A methionine on a helix of bacterial phosphopantetheine adenylyltransferase, an enzyme of coenzyme A synthesis, sits amid leucines in a greasy patch with charged edges. That patch is the target of a 64-residue, three-helix minibinder. All structures and effects here are computed, not measured, with each verdict resting on how a predicted interface is rated.

Target sequence: MIALYPGTFDPITNGHFEIIRRASTIFQVLVVGVAISDEKKPLFEHEKRLAMVNEVLNAFSNIEVQPYDGLTIDFAKKIDARVIVRGLRSPADGQYEFELASMNKKLADDIETVFLSSGDQNAFLSSSLIRQIAQEGGDISDFVHPVVHQNLSEVYKK

Starting binder: SLEDIVANKMMDIGIKKLEEMGLDTPSSYSYLEKVVDILRERVKNGEDEDYIINLLEYIMDIFN

Predicted structure:
């Protein structure tokens, strides 16, 4: 069974990593989809985002990192994913996440949504929060992989 | 009708979001139309229009 974990990963965080690691123990194959398209100028171009995700995940034998363009649901169909994995960061988002899962089921009835709740206290580490902390000169070393830390330092120190 | 007014607003929001994300393709517009049609019927059936609009915005923001 193939599962898809999609995201922009601008950049990948330790929050994403924990969800990815746990999903990799549940599903036979986990595709980590790195979205090419963005709502706004990303901090990192898609090639850089893809490279960092590959570096973070290179030790996993059952994880495939793939870039994709277009809608996540269309990519899931293209790769024959039966499951889309989402991290559930906060109970407050649960109502909308249930609605999203229900909508996706109506539009693609052979694809299920599976939620993995965070098991650690800093689970709502979003890429945008990490970018903000780094921009302000804060210490992000506990929240990201060293390769991500290096790339953020290069962007904001130069 | 109220549901038509809300549907037009949702289409405007969705189109703007797709364009901002670089997803302005025929298949993406078709997806948006299907989502809006489903949500329009919920407004017609008496669900709160502000909640439904916020739900559309949430659906369109899933890539961030």
């Amino acid at each position: 069974m193939i599962a898809l974990y999609p995201g922009t990963f601008d950049p990948i965080t330790n929050g994403h990593f924990e969800i990815i690691r746990r999903a990799s123990t549940i599903f036979q194959v986990l595709v980590v989809g790195v979205a090419i398209s963005d709502e706004k100028k990303p901090l990192f171009e898609h090639e850089k985002r893809l490279a960092m995700v590959n570096e973070v995940l290179n030790a996993f034998s059952n994880i495939e990192v793939q870039p994709y363009d277009g809608l996540t649901i269309d990519f899931a169909k293209k790769i024959d994913a039966r499951v889309i994995v989402r991290g559930l960061r906060s109970p407050a988002d649960g109502q909308y996440e249930f609605e999203l899962a229900s909508m996706n089921k109506k539009l693609a009835d052979d694809i299920e949504t599976v939620f993995l709740s965070s098991g650690d206290q800093n689970a709502f580490l979003s890429s945008s929060l990490i970018r903000q902390i780094a921009q302000e000169g804060g210490d992000i070393s506990d929240f990201v992989h060293p390769v991500v830390h290096q790339n953020l330092s290069e962007v904001y120190k130069k | 009708s109220l549901e038509d007014i809300v549907a037009n607003k949702m289409m405007d929001i969705g189109i703007k979001k797709l364009e901002e994300m670089g997803l302005d393709t025929p298949s993406s517009y078709s997806y948006l139309e299907k989502v809006v049609d489903i949500l329009r019927e919920r407004v017609k059936n008496g669900e709160d229009e502000d909640y439904i609009i916020n739900l559309l915005e949430y659906i369109m923001d899933i890539f961030n």

The target's Met103 meets Val35, Ile38 and Leu39 on the binder's second helix and Ile59 on its third. Each round makes one substitution in the parent sequence, meaning the best binder so far.

Problem: Lys34, on the binder's second helix, rests against the target's Leu107. What does K34F do?

Solution: The variant is expected to be a weaker binder and is set aside. Phe34 reaches the target's Lys106 as well as Leu107, while the binder's Ile38 loses Lys106. The ring may be crowding its neighbour.

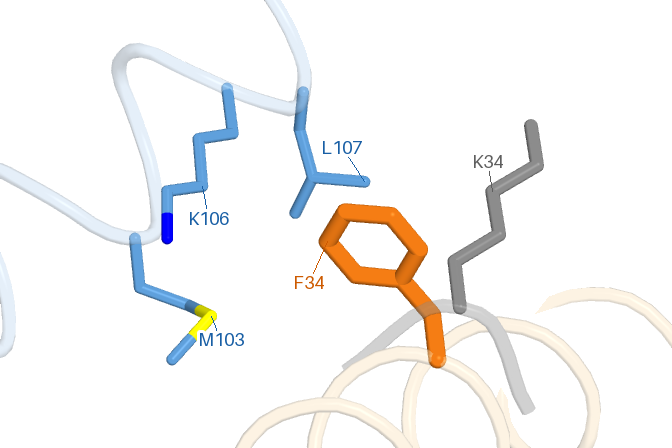
K34F, with the old side chain in gray, the new one in orange, and the target's Met103, Lys106 and Leu107 in blue. The close-ups each come from a single predicted structure, whose polar contacts are dashed; some don't hold up in repeat predictions, and the text doesn't count them.

Problem: On the binder's third helix, Asp61 lies near another negative charge, the target's Glu39. How does D61Y fare?

Solution: Predicted binding is about the same, so Asp61 stays. Tyrosine removes the like-charge pairing and hydrogen bonds to the target's Lys40, but neither change seems to count for much.

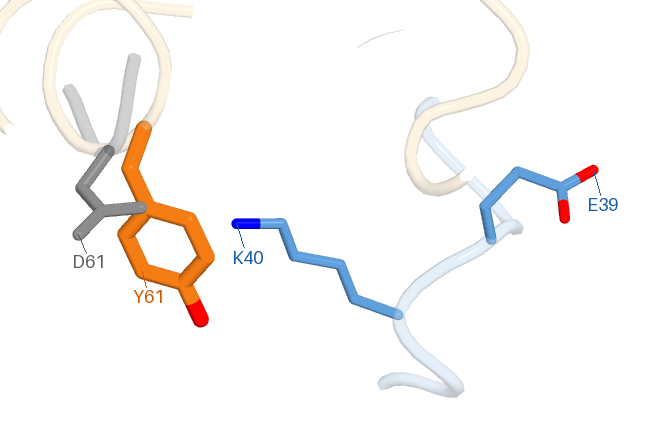
D61Y beside the target's Glu39 and Lys40.

Problem: The binder's Ile62, also on the third helix, touches the target's Leu100. What follows from I62N?

Solution: This is expected to be a far stronger binder, and it becomes the parent sequence. Asn62 still touches Leu100 and adds a hydrogen bond to the target's Arg86. An amide probably suits this border between greasy and charged surfaces better than a hydrocarbon does.

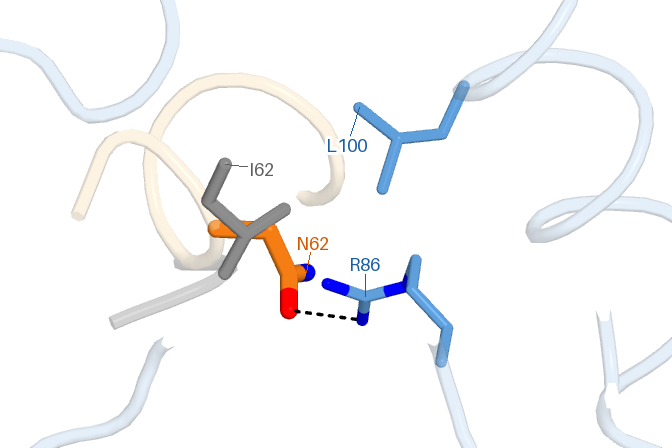
I62N with the target's Arg86 and Leu100.

Problem: Ile38, on the binder's second helix, lies against the target's Met103 and Lys106. What happens with I38Y?

Solution: A far weaker binder is expected, and Ile38 remains. Tyr38 keeps both partners, but the binder's Leu39 loses Met103 and its Tyr58 loses the target's Leu100. Accommodating a hydroxyl-tipped ring may unsettle the surrounding fit.

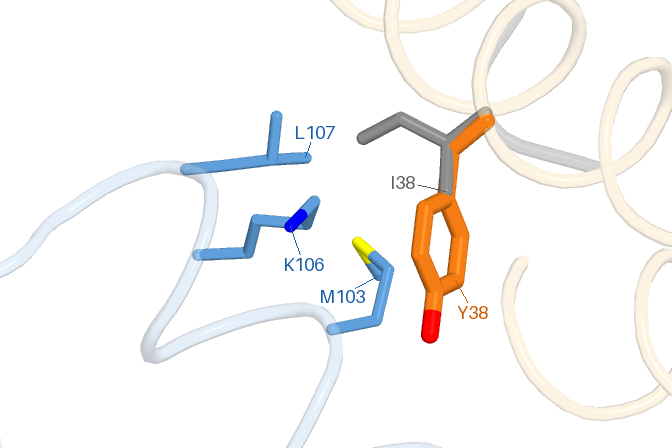
I38Y with the target's Met103, Lys106 and Leu107.

Problem: This round returns to the binder's Lys34 and its contact with the target's Leu107. Does K34H make a difference?

Solution: The variant is expected to bind about as well as the parent sequence and is not kept. His34 also touches Leu107, apparently standing in for the hydrocarbon stem of lysine.

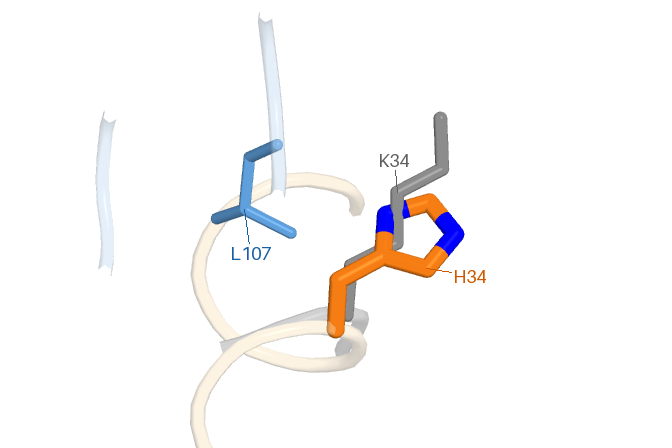
K34H next to the target's Leu107.

Problem: Val35, on the binder's second helix, sits against the target's Met103. What comes of V35F?

Solution: The result is expected to be a much weaker binder, so valine stays. Phe35 touches both Met103 and Leu107, yet the binder's Tyr58 and Asn62 lose the target's Leu100. The larger side chain may wedge the third helix away from the patch.

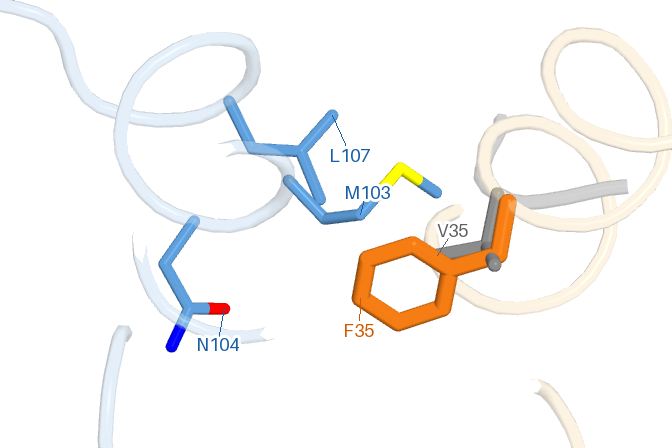
V35F among the target's Met103, Asn104 and Leu107.

Problem: The binder's Lys34 still leans on the target's Leu107. What if K34Q trades its charge for an amide?

Solution: Expected binding holds level, and the parent sequence stands. Gln34 keeps the Leu107 contact, suggesting that a positive charge is dispensable here.

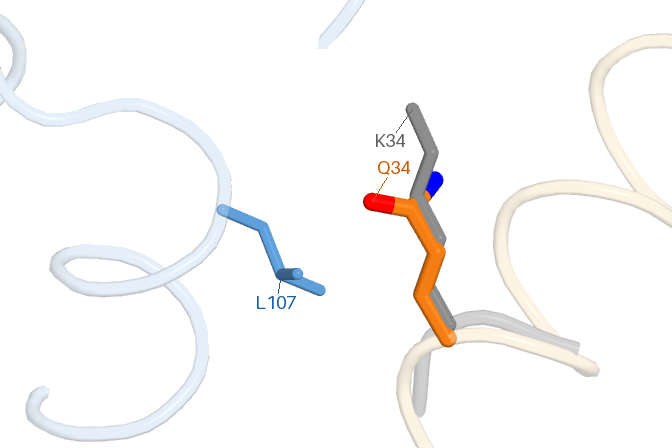
K34Q beside the target's Leu107.

Problem: Leu23, in the loop after the binder's first helix, touches the target's Ser37 and Gly70. How does L23N turn out?

Solution: The prediction is a weaker binder, and the substitution is dropped. Asn23 finds no lasting partner on the target. Leucine probably fills a space against these target loops that the polar amide cannot.

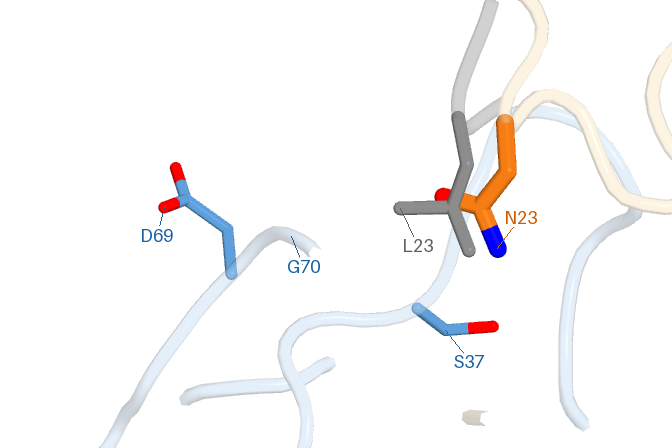
L23N near the target's Ser37, Asp69 and Gly70.

Problem: Ser28, on the binder's second helix, now only grazes the target's Leu71. What is the effect of S28G?

Solution: The variant is expected to be a stronger binder, and S28G joins I62N in the parent sequence. Gly28 itself hardly meets Leu71, but the binder's Leu23 and Ser27 now settle against it, perhaps because removing a side chain allows a closer approach. The hydrogen bond from Asn62 to the target's Arg86 drops out of this model.

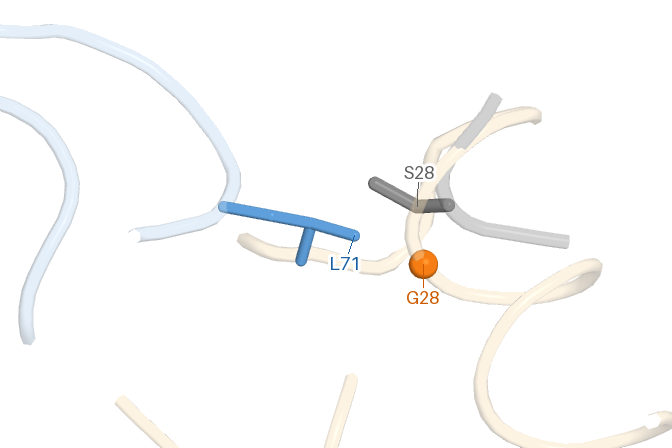
S28G next to the target's Leu71.

Problem: Phe63, in the binder's tail, rests on the target's Leu71. What does F63A bring?

Solution: A far stronger binder is expected, and F63A is carried forward too. The backbone of Ala63 hydrogen bonds to that of the target's Thr72, and the binder's Tyr58 regains the target's Leu100. Losing the ring likely lets the tail lie closer to the target.

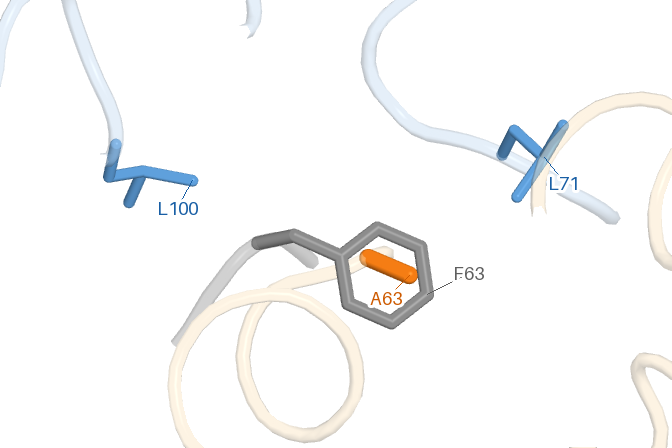
F63A with the target's Leu71 and Leu100.

Problem: The binder's terminal Asn64 brushes the target's Ala35, Ser37, Lys40, Tyr68, Gly70 and Thr72. How does N64Q compare?

Solution: No real change in binding is predicted, so Asn64 stays. Gln64 lies against Ala35 and Tyr68 and hydrogen bonds to Ser37 and Gly70, while its backbone bonds to Tyr68 and Thr72. The contacts do not explain why this brings no gain.

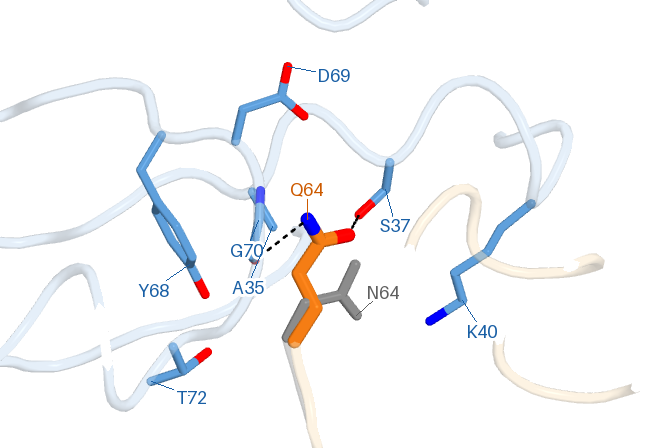
N64Q among the target's Ala35, Ser37, Tyr68, Gly70 and Thr72.

Problem: Ser27, on the binder's second helix, is in marginal contact with the target's Leu71 and Asp74. What does S27H do?

Solution: It is expected to be an equally good binder and is not adopted. His27 hydrogen bonds to Asp74, which may merely replace bonds to water.

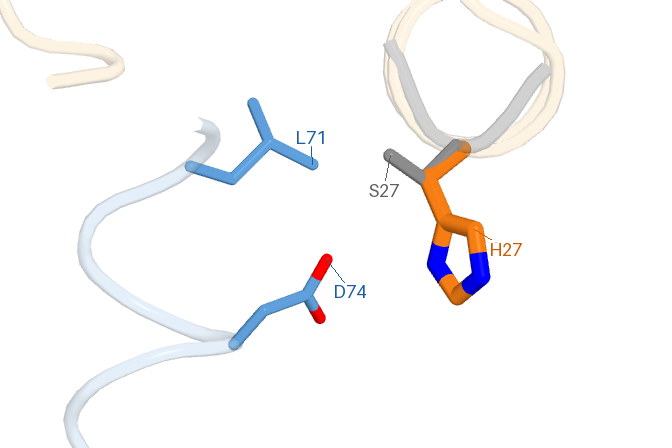
S27H with the target's Leu71 and Asp74.

Problem: The binder's Ile38 still meets the target's Met103 and Lys106. What happens with I38F?

Solution: Predicted binding is essentially unchanged, and isoleucine remains. Phe38 keeps both contacts. Tyrosine's trouble here may therefore lie in its hydroxyl, though the parent sequence differs between the two rounds.

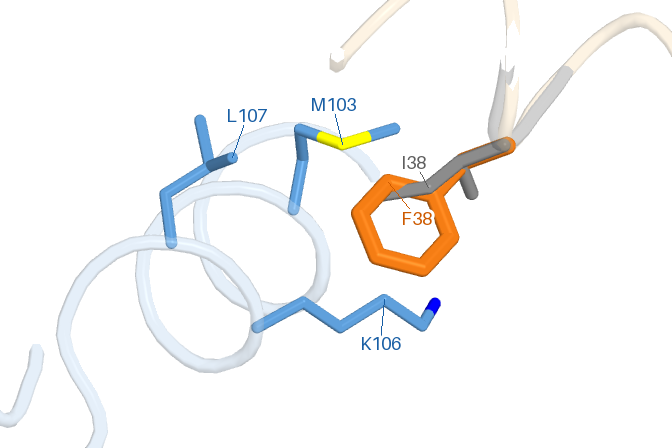
I38F with the target's Met103, Lys106 and Leu107.

Problem: At the binder's tip, Asn64 hovers by target residues including Ser37, Gly70 and Thr72. Where does N64Y lead?

Solution: This variant is expected to be a weaker binder and is discarded. Tyr64 reaches the target's Thr8 and hydrogen bonds to Glu39 and, through its backbone, Thr72. Meanwhile the binder's Met21 loses the target's Lys40, so the ring may fit only at a neighbour's expense.

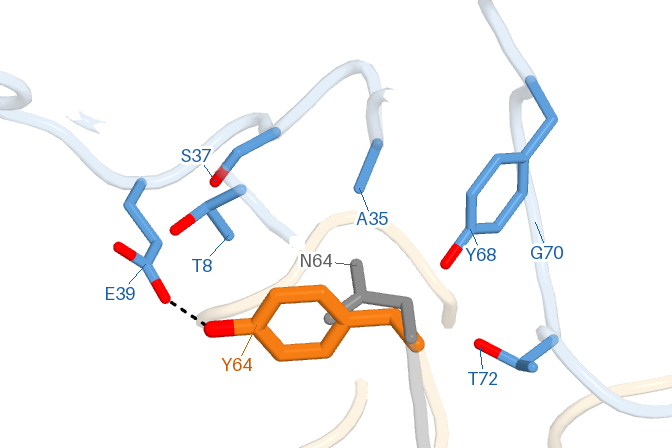
N64Y among the target's Thr8, Ser37, Glu39 and Thr72.

Problem: Asn54, on the binder's third helix, skims the target's Tyr96. Does N54K alter things?

Solution: A comparable binder is expected, leaving the parent sequence as it is. Lys54 also only skims Tyr96, probably too lightly to matter.

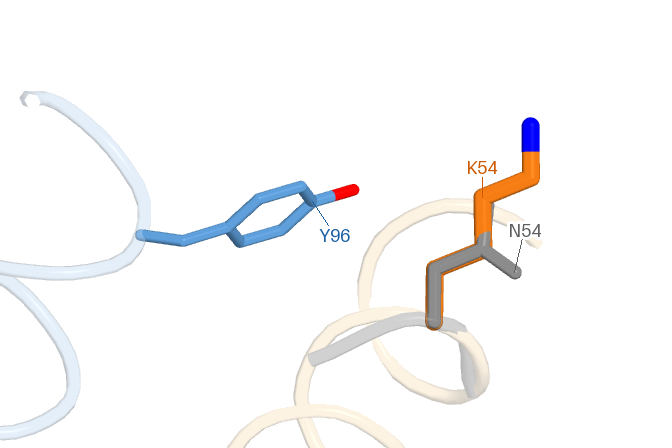
N54K beside the target's Tyr96.

Problem: Glu20, on the binder's first helix, is just within reach of the target's Glu39 and Lys40. What does reversing its charge with E20R do?

Solution: Expected binding hardly moves, and Glu20 stays. Arg20 is similarly remote from both residues, which likely mutes the effect of its charge.

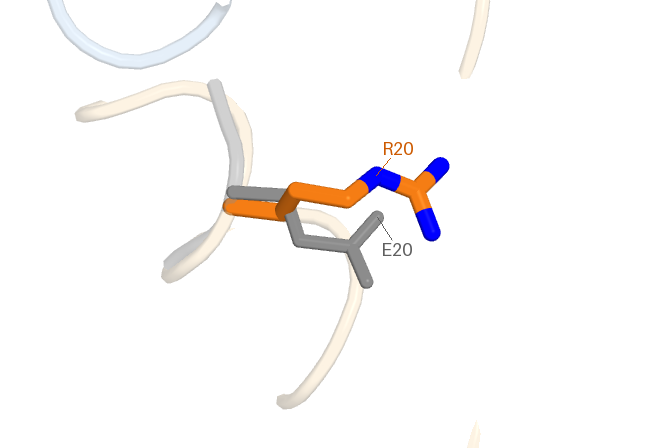
E20R, with no target residue close enough to be drawn.

Problem: Asn8, on the binder's first helix, has no consistent partner on the target. How does N8E fare?

Solution: The variant is expected to be neither a stronger nor a weaker binder and is not kept. Glu8 likewise stays out of the interface, the probable reason.

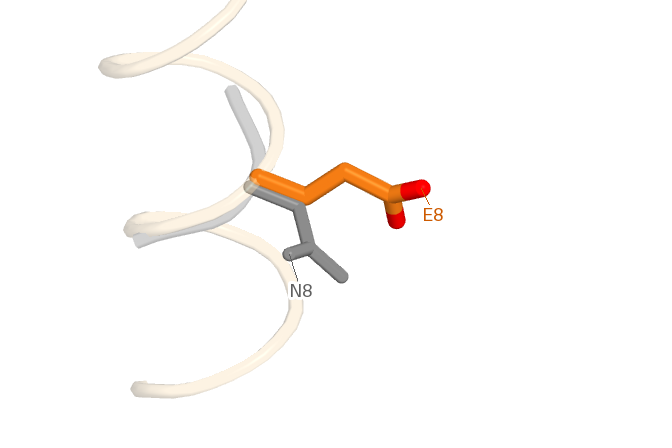
N8E, with no target residue near enough to show.

Problem: The binder's Ser27 sits at the fringe of the target's Leu71 and Asp74. What comes of S27E?

Solution: Binding is predicted to be much the same, so serine remains. Glu27 scarcely meets either residue and can presumably keep its charge away from Asp74.

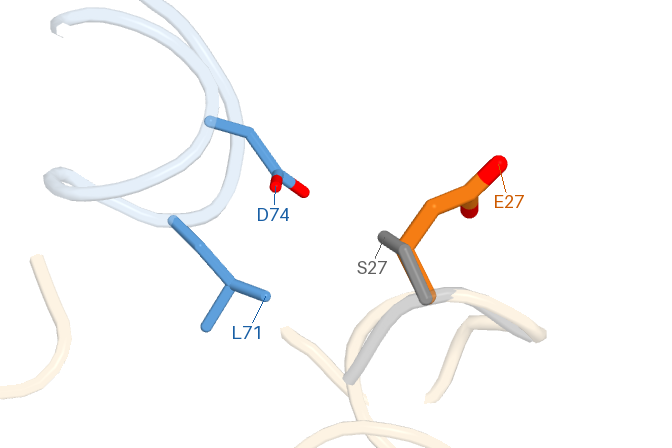
S27E near the target's Leu71 and Asp74.

Problem: The binder's Glu20 has only glancing contact with the target's Glu39 and Lys40. What if E20L makes it hydrophobic?

Solution: The expected result is a binder of similar strength, and the substitution is left out. Leu20 is just as loosely engaged, suggesting that the target asks little of this position.

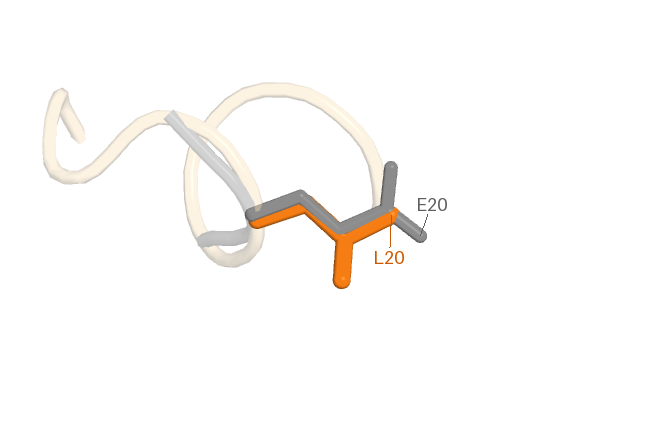
E20L, with no target residue in drawing range.

The best design overall carries S28G, I62N and F63A. It is expected to be a far stronger binder than the start, and its interface is predicted with confidence, with the hydrogen bond from Asn62 to the target's Arg86 present again.

Final binder: SLEDIVANKMMDIGIKKLEEMGLDTPSGYSYLEKVVDILRERVKNGEDEDYIINLLEYIMDNAN

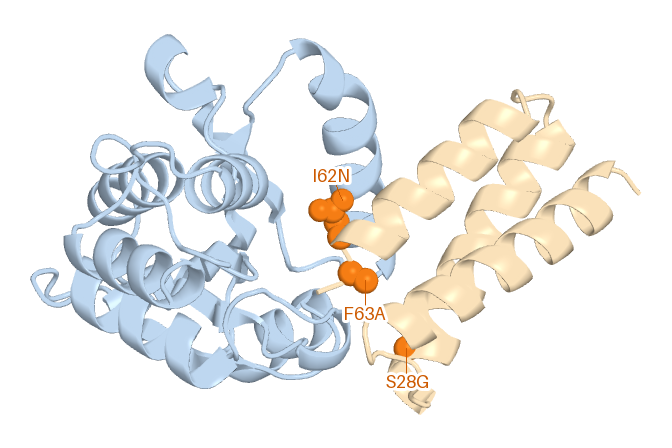
The final complex, with the target in pale blue, the binder in pale orange and the side chains that differ from the start as orange spheres.

The predictions favor a snug hydrophobic centre, with the binder's Val35, Ile38, Leu39 and Ile59 around the target's Met103. On one flank, the binder's Tyr31 covers the target's Leu71, Ile73 and Leu107. On the other, its Tyr51, Leu55 and Tyr58 gather at the target's Tyr96, and its Arg42 forms a salt bridge with Glu99. Most of these roles are read from the models and are untested by substitution.

Around that centre, the predictions favor a binder with leucine at 23 against the target's Gly70, asparagine at 62 facing Arg86, and very small residues at 28 and 63, near Leu71 and Thr72. They disfavor asparagine at 23, phenylalanine at 34, 35 or 63, and tyrosine at 38 or 64. Extra hydrogen bonds at the rim bring no predicted gain by themselves, and leaving room for a close fit appears to matter more.